How can a binder grip a small hydrophobic patch that is hemmed in by charges? At this site on a DUF5678 domain-containing protein from Methanosarcinales, a loop presents phenylalanine, proline and methionine among lysines, with acidic residues nearby. The binder is a nanobody, and both chains are numbered sequentially rather than by an antibody convention.

Target sequence: MKDAMEYFRTHLMDMVTEYEGEYVAIIEDDIIAHGIDAKKVYNEAKTKFPKMVVFLGQVPRKEAMIL

Starting nanobody: EVQLVESGGGLVQAGGSLRLFCAASGFTVDDYGFAWLRQAPGKRREWVATITLKGKTTYADSVKDRFTISRDNAKNTVSLQMNSLKPEDTAIYFCARFDDSDDTDEDNNRLYWGQGTQVTVSS

The predicted pose of the binder on its target:
Amino acid sequence: MKDAMEYFRTHLMDMVTEYEGEYVAIIEDDIIAHGIDAKKVYNEAKTKFPKMVVFLGQVPRKEAMIL
Amino acid sequence: EVQLVESGGGLVQAGGSLRLFCAASGFTVDDYGFAWLRQAPGKRREWVATITLKGKTTYADSVKDRFTISRDNAKNTVSLQMNSLKPEDTAIYFCARFDDSDDTDEDNNRLYWGQGTQVTVSS
């Protein structure tokens, strides 16, 4: 089981409230970086925690989830 | 059992200094990377500094040149020296352990957190 992917999936509604349309970088159940530029978010995560495996997901906009 | 306990927090006047400690038990600090993060009231937890297994340090722009992360293998602690403190440095400070070895597998890809220590900087 991929803990970070499961965390992303199960907390998606909370993330839409805070991170709508942004990318989030997750290790297990910790969001360690976020932003509108996927590459920048990934690089920030790798700066903070080198060599760690990072899940990168895009938080949908509310209209894309509902519609 | 892996345990991290932060200490050294307190109330300090702006411009002052404070040294935080992260005491490790159940493992040795020289085998891992460490980070300090902080969380101010009503805000998200924010990364402050990282020290890698091999001793490379990196810092958030907001604390660069004022904070120094270091490791004491003899005492099995990681510390954060905070100088020139500002009111915006007020937060609960957490240390985190991560595995930055070249042989990390999926089972070692997690963060271990302490419970945090409060730092309050008055103006």

Every structure and outcome here reflects a computational prediction, not a laboratory measurement. All mutations are in the nanobody, and each mutant is built from and compared with the parent, the best design so far.

## Mutant 1

In CDR3, Asp99 grazes target Met52, while Asp102 and Arg110 form salt bridges with target Lys51 and Glu28, respectively. What follows from Asp99 to Tyr, Asp102 to Tyr and Arg110 to Ile?

The mutant ranks far worse and cannot be placed reliably on the target. Losing both charge pairs is a plausible cause, though no mutation is tested alone.

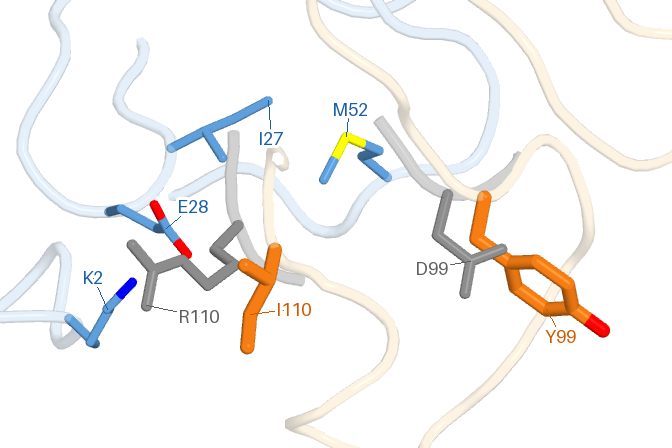
Arg110 to Ile and Asp99 to Tyr near target Glu28 and Met52, with old side chains gray, new ones orange and target residues blue. Here and below, any dashes link polar atoms that lie close in one sampled model; some don't hold up in repeat predictions, and the text doesn't count them.

## Mutant 2

Phe98 in CDR3 rests against target Phe49, Pro50 and Met52. Thr52 in CDR2 skims target Pro50, and Asp100 skims target Pro50 and Lys51. How do Thr52 to Leu, Phe98 to Val and Asp100 to Glu fare?

They are expected to reduce affinity. Leu52 now meets target Pro50, but Val98 no longer does, and Leu111 and Trp113 lose their packing against target Asp30. Despite some new framework contacts, valine may leave too much of the patch uncovered.

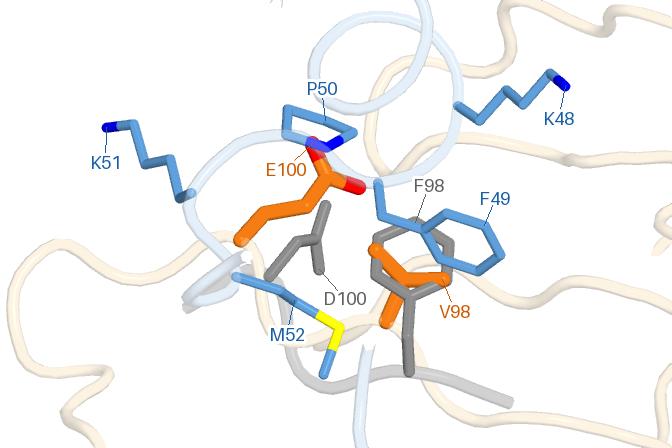
Phe98 to Val and Asp100 to Glu beside target Phe49, Pro50, Lys51 and Met52.

## Mutant 3

Thr58 in CDR2 only just reaches target Thr47. What does Thr58 to His do?

Predicted binding is essentially unchanged, so the parent stays. The larger histidine lies against target Thr47, but this contact seems to add little.

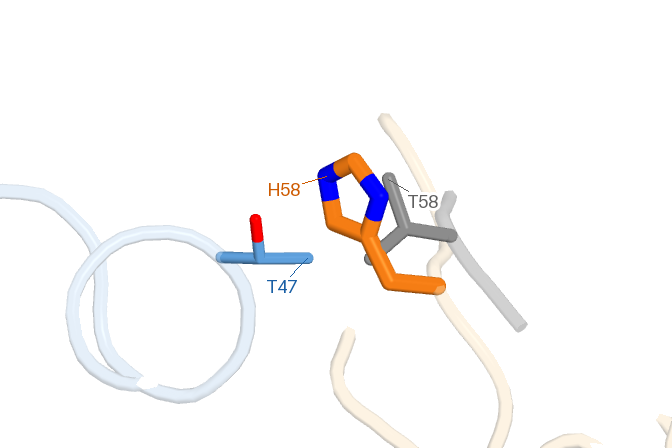
Thr58 to His beside target Thr47.

## Mutant 4

Ala35 in CDR1 touches target Phe49, Asp99 grazes target Met52, and Arg110 pairs with target Glu28. What comes of Ala35 to Gly, Asp99 to Met and Arg110 to Lys?

This is a poorer predicted binder. Gly35 loses the contact, Met99 makes only glancing ones, and Lys110 touches target Glu28 without a salt bridge. Either the missing methyl group or the missing charge pair could be responsible.

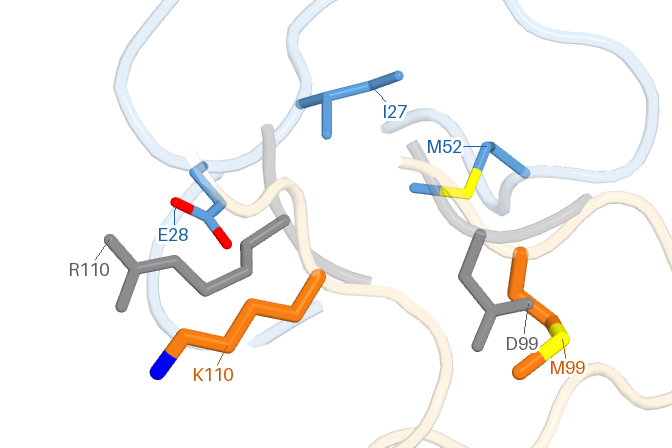
Arg110 to Lys and Asp99 to Met near target Ile27, Glu28 and Met52.

## Mutant 5

Thr58 brushes target Thr47, Phe98 covers target Phe49, Pro50 and Met52, and Asp102 pairs with target Lys51. What is the effect of Thr58 to His, Phe98 to Trp and Asp102 to Tyr?

The combination is expected to enhance affinity and becomes the parent. Trp98 keeps the hydrophobic contacts and adds a hydrogen bond to the backbone of target Pro50. His58 meets target Thr47, while Tyr102 gives up the salt bridge. In the framework, Leu37, Arg44 and Arg45 gain contacts with target Phe49, Ile31 and Asp30, respectively. Tryptophan's broader ring and NH donor offer a likely explanation, although its contribution is not isolated.

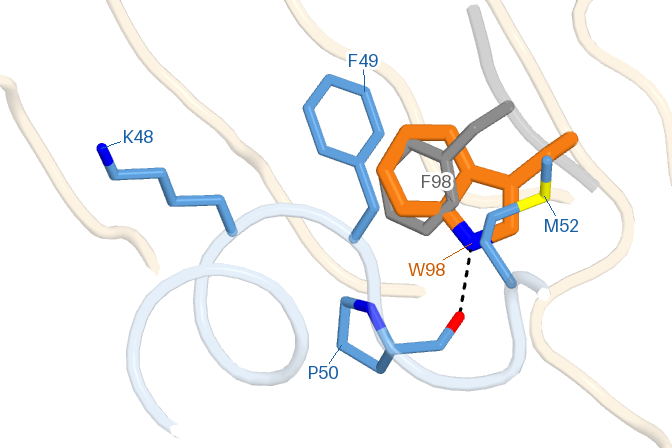
Phe98 to Trp beside target Lys48, Phe49, Pro50 and Met52.

## Mutant 6

In this parent, Arg110 lies against target Met1, Ala35 touches target Phe49, and Glu106 in CDR3 skims target Val53. How do Ala35 to Gly, Glu106 to Asp and Arg110 to Tyr turn out?

The predicted effect is strongly negative, and the binding orientation becomes uncertain. Less cover for target Phe49 or a poorly accommodated tyrosine might contribute.

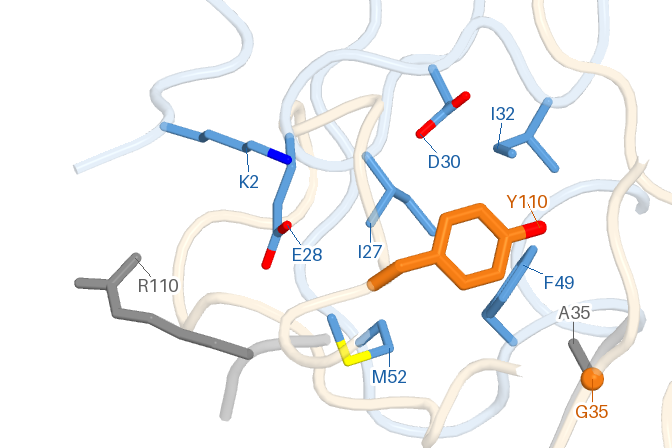
Arg110 to Tyr and Ala35 to Gly, overlaid on the parent's pose near target Glu28 and Phe49.

## Mutant 7

Leu111 in CDR3 nestles among target Ile27, Glu28, Phe49 and Met52, and its backbone hydrogen-bonds to that glutamate. Asp99 grazes target Lys51, and Arg110 touches target Met1. What happens with Asp99 to Phe, Arg110 to Gly and Leu111 to Asn?

The mutant ranks far worse, with no dependable complex. A polar amide may suit leucine's surroundings badly, and glycine could loosen the loop.

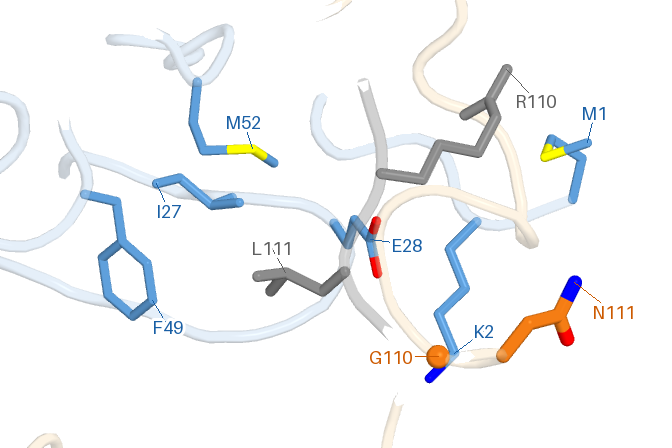
Leu111 to Asn and Arg110 to Gly near target Met1, Ile27, Glu28 and Phe49.

## Mutant 8

Trp98 covers target Phe49, Pro50 and Met52 and hydrogen-bonds to the proline's backbone. What does Trp98 to Gln do alone?

It is predicted to diminish binding sharply, and no trustworthy pose emerges. Glutamine can also donate a hydrogen bond, so that ability seems insufficient without the ring.

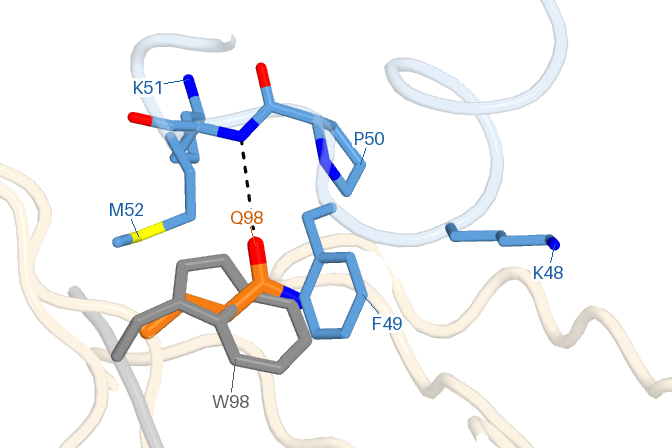
Trp98 to Gln beside target Phe49, Pro50 and Met52.

## Mutant 9

Leu53 and Lys56 in CDR2 have no lasting target contact, His58 touches target Thr47, and Trp98 spans the hydrophobic patch. How do Leu53 to Ser, Lys56 to Ser, His58 to Tyr and Trp98 to Leu compare?

They give a much poorer predicted binder whose placement is unclear. Losing tryptophan is the leading suspect, but the other mutations may share the blame.

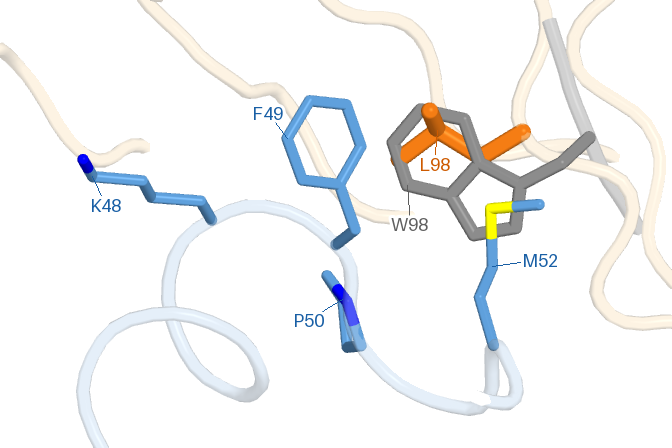
Trp98 to Leu near target Phe49, Pro50 and Met52.

## Mutant 10

The ring of Trp98 lies across target Phe49, Pro50 and Met52. What if Trp98 to Leu is the only mutation?

The predicted effect is strongly negative, again without a reliable pose. This mutation alone is enough for a large drop, which suggests that hydrophobicity cannot replace a broad, flat ring.

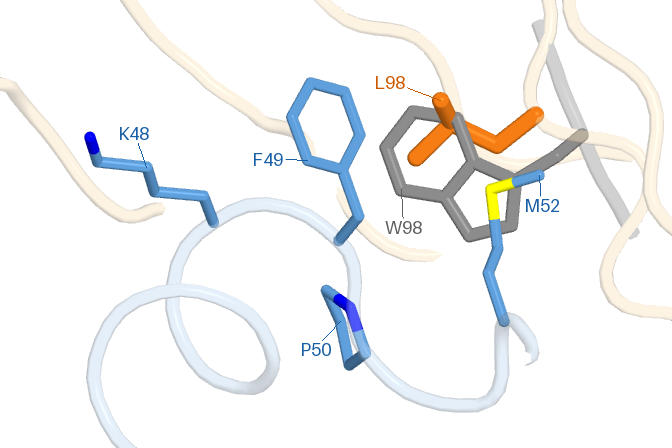
Trp98 to Leu beside target Lys48, Phe49, Pro50 and Met52.

## Mutant 11

At the same contact with target Phe49, Pro50 and Met52, how does Trp98 to Ile fare?

It ranks far worse and leaves the interface unresolved. Isoleucine branches closer to the backbone than leucine, but probably shares its lack of reach and flat surface.

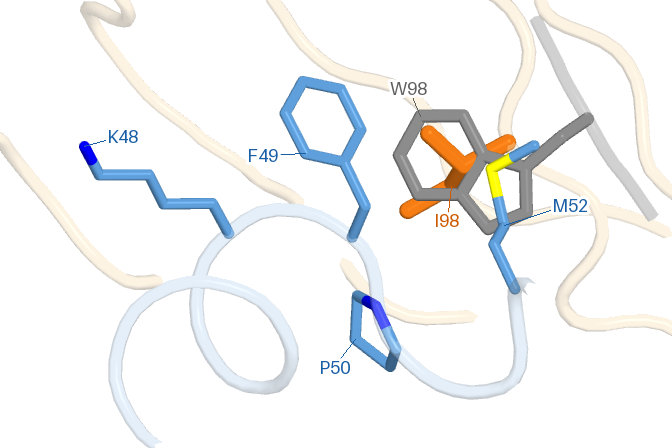
Trp98 to Ile near target Phe49, Pro50 and Met52.

## Mutant 12

His58 meets target Thr47, while Trp98 and Leu111 both contact target Phe49 and Met52. What results from His58 to Asn, Trp98 to Leu and Leu111 to Pro?

The set is expected to reduce affinity greatly, and no convincing complex forms. Leu98 could account for that alone. Proline also lacks a backbone NH, which could disrupt the hydrogen bond to target Glu28.

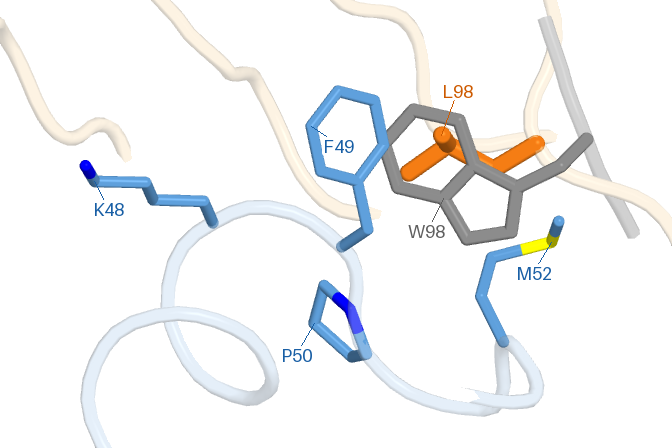
Trp98 to Leu, overlaid on the parent's pose near target Phe49, Pro50 and Met52.

## Mutant 13

In CDR3, Asp100 skims target Pro50 and Lys51, Asn109 rests on target Met52, and Arg110 touches target Met1. What do Asp100 to Gly, Asn109 to Thr and Arg110 to Tyr bring?

They are predicted to diminish binding severely, with no settled orientation. The old contacts do not clearly explain so large a drop, though the loop's shape may be disturbed.

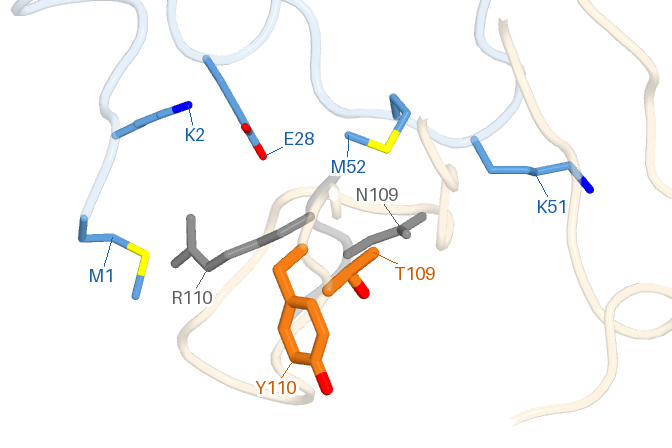
Asn109 to Thr and Arg110 to Tyr, overlaid on the parent's pose near target Met1, Glu28 and Met52.

## Mutant 14

Thr52 and Tyr102 lightly touch target Pro50 and Lys51, respectively, Trp98 covers the patch, and Asn109 meets target Met52. What follows from Thr52 to Ser, Trp98 to Pro, Tyr102 to Arg and Asn109 to Tyr?

The mutant ranks far worse and docks differently. Ser52 hydrogen-bonds to target Asp14, Pro98 meets target Leu12 and Met13, and Tyr109 meets target Phe8, Leu12 and Pro60. Arg102 sits near the like charge of target Arg9. These contacts apparently make a poor substitute for the original interface.

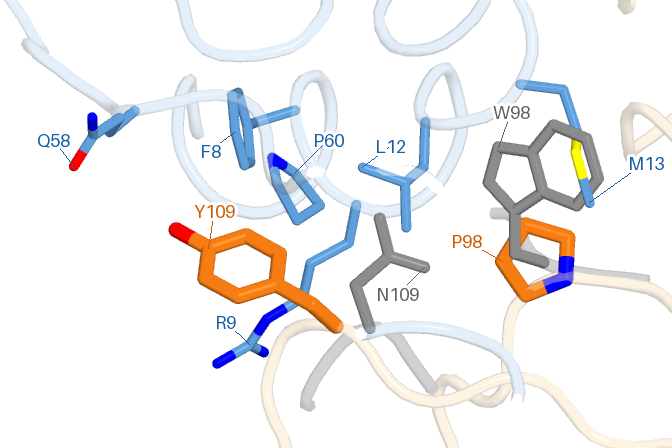
Asn109 to Tyr and Trp98 to Pro near target Phe8, Leu12, Met13 and Pro60, with the parent overlaid on the mutant's pose.

## Mutant 15

Thr52 grazes target Pro50, His58 touches target Thr47, Trp98 spans the patch, and Tyr102 brushes target Lys51. How do Thr52 to Leu, His58 to Gln, Trp98 to Val and Tyr102 to Asp turn out?

This is a much poorer predicted binder, with no reliable placement. Valine's small size is a likely cause, in line with the other aliphatic replacements at position 98.

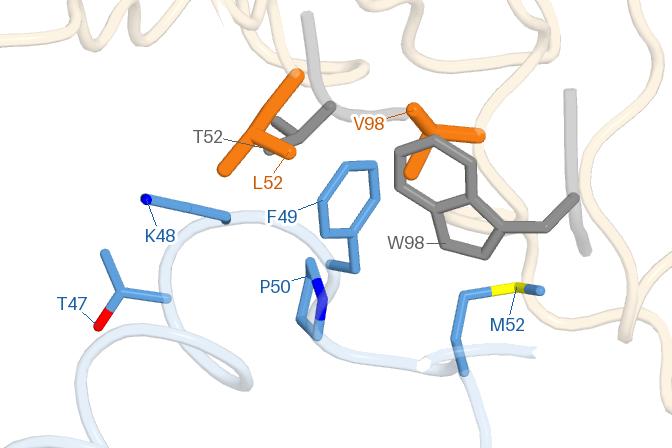
Trp98 to Val and Thr52 to Leu near target Phe49, Pro50 and Met52.

## Mutant 16

Leu111 sits among target Ile27, Glu28, Phe49 and Met52. What does Leu111 to Asn do by itself?

It is expected to reduce affinity greatly, and the pose becomes uncertain. Asparagine resembles leucine in shape, so the likely cost lies in burying a polar amide against mostly nonpolar neighbors.

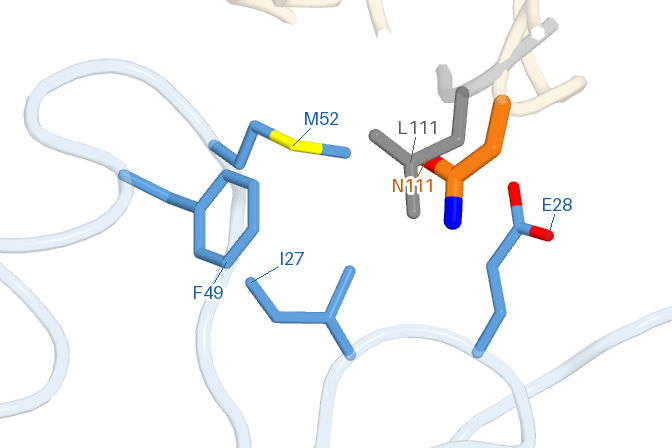
Leu111 to Asn among target Ile27, Glu28, Phe49 and Met52.

## Mutant 17

Lys54 and Lys56 in CDR2 and Asp105 in CDR3 make no consistent target contact, and Tyr102 grazes target Lys51. What comes of Lys54 to Gly, Lys56 to Arg, Tyr102 to Asp and Asp105 to Asn?

The predicted effect is positive, and this mutant becomes the parent. Asp102 restores the salt bridge to target Lys51, while the other new residues remain without lasting contacts. The charge pair is the simplest explanation, but indirect effects of the others cannot be excluded.

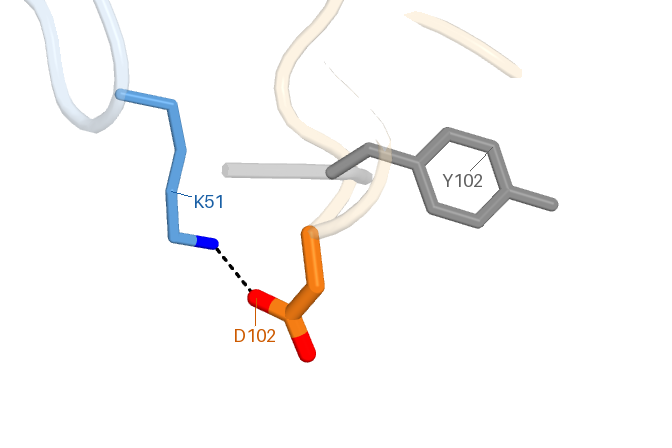
Tyr102 to Asp beside target Lys51.

## Mutant 18

Thr50 in CDR2 lies against target Lys48 and hydrogen-bonds to its backbone. His58 meets target Thr47, and Asp100 skims target Pro50 and Lys51. What is the effect of Thr50 to Asp, His58 to Ala and Asp100 to Arg?

The mutant ranks far worse and yields no dependable complex. Aspartate cannot replace threonine's hydroxyl as a hydrogen bond donor, and Arg100 may repel target Lys51, so either could contribute.

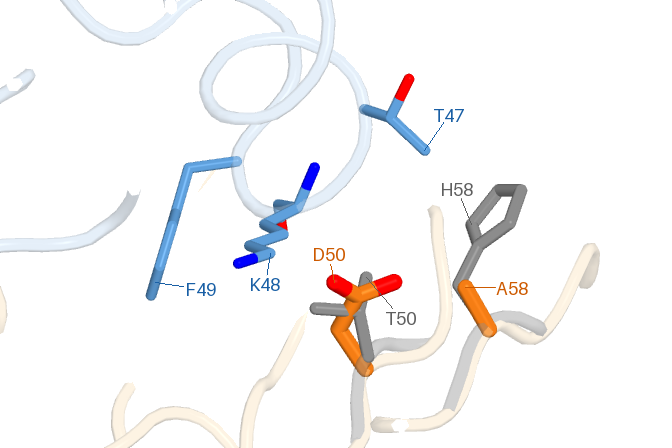
Thr50 to Asp and His58 to Ala, overlaid on the parent's pose near target Thr47, Lys48 and Phe49.

## Mutant 19

Leu111 contacts target Ile27, Glu28, Phe49 and Met52, with a backbone hydrogen bond to the glutamate. How does Leu111 to Met fare?

It is predicted to boost binding and is carried forward. Met111 keeps these contacts except the one with target Ile27. Elsewhere, Thr104 and Glu106 now lean on target Lys51, and Glu106 forms a salt bridge with target Lys46. A flexible, still hydrophobic side chain may let CDR3 settle more closely.

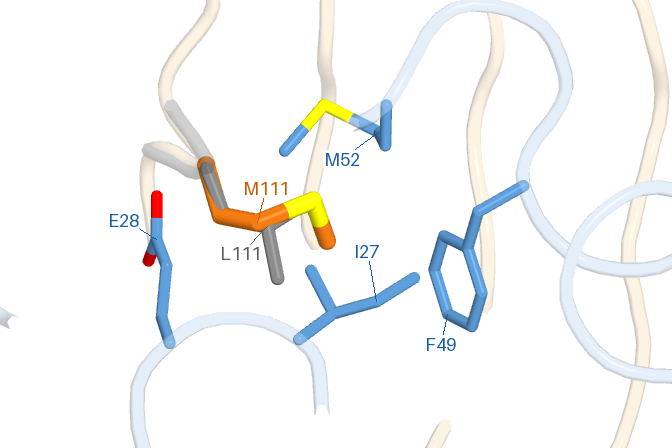
Leu111 to Met among target Ile27, Glu28, Phe49 and Met52.

## What this target wants

The best design overall is mutant 19, which ranks far better than the start and has a confidently predicted interface. It carries Lys54 to Gly, Lys56 to Arg, Thr58 to His, Phe98 to Trp, Asp105 to Asn and Leu111 to Met.

Final nanobody: EVQLVESGGGLVQAGGSLRLFCAASGFTVDDYGFAWLRQAPGKRREWVATITLGGRTHYADSVKDRFTISRDNAKNTVSLQMNSLKPEDTAIYFCARWDDSDDTNEDNNRMYWGQGTQVTVSS

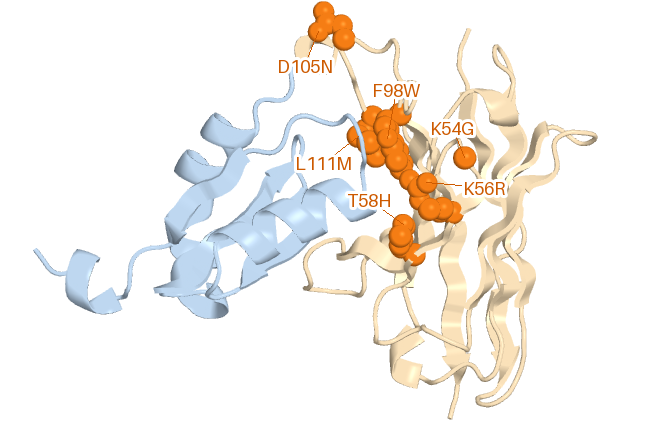
The final complex, with the target pale blue, the nanobody pale orange and side chains that differ from the start as orange spheres.

The predictions favor close hydrophobic cover of target Phe49, Pro50 and Met52. Nanobody position 98 does best with a large aromatic ring, particularly tryptophan, which also hydrogen-bonds to the target backbone. Position 111 favors a nonpolar side chain, with methionine ahead of leucine. The nanobody's Ala35, Leu37 and Trp47 also surround target Phe49.

Around this core, the favored design matches charges. Its Asp100 and Asp102 pair with target Lys51, Glu106 with target Lys46, Arg44 with target Glu18, and Arg45 with target Asp30, while Thr50 hydrogen-bonds to the backbone of target Lys48.

The predictions argue most clearly against smaller, nonaromatic residues at position 98 and a polar one such as asparagine at 111. They also suggest caution in replacing Ala35, Thr50 or Arg110, or in placing positive charge near target Lys51, although that evidence comes only from combined mutations.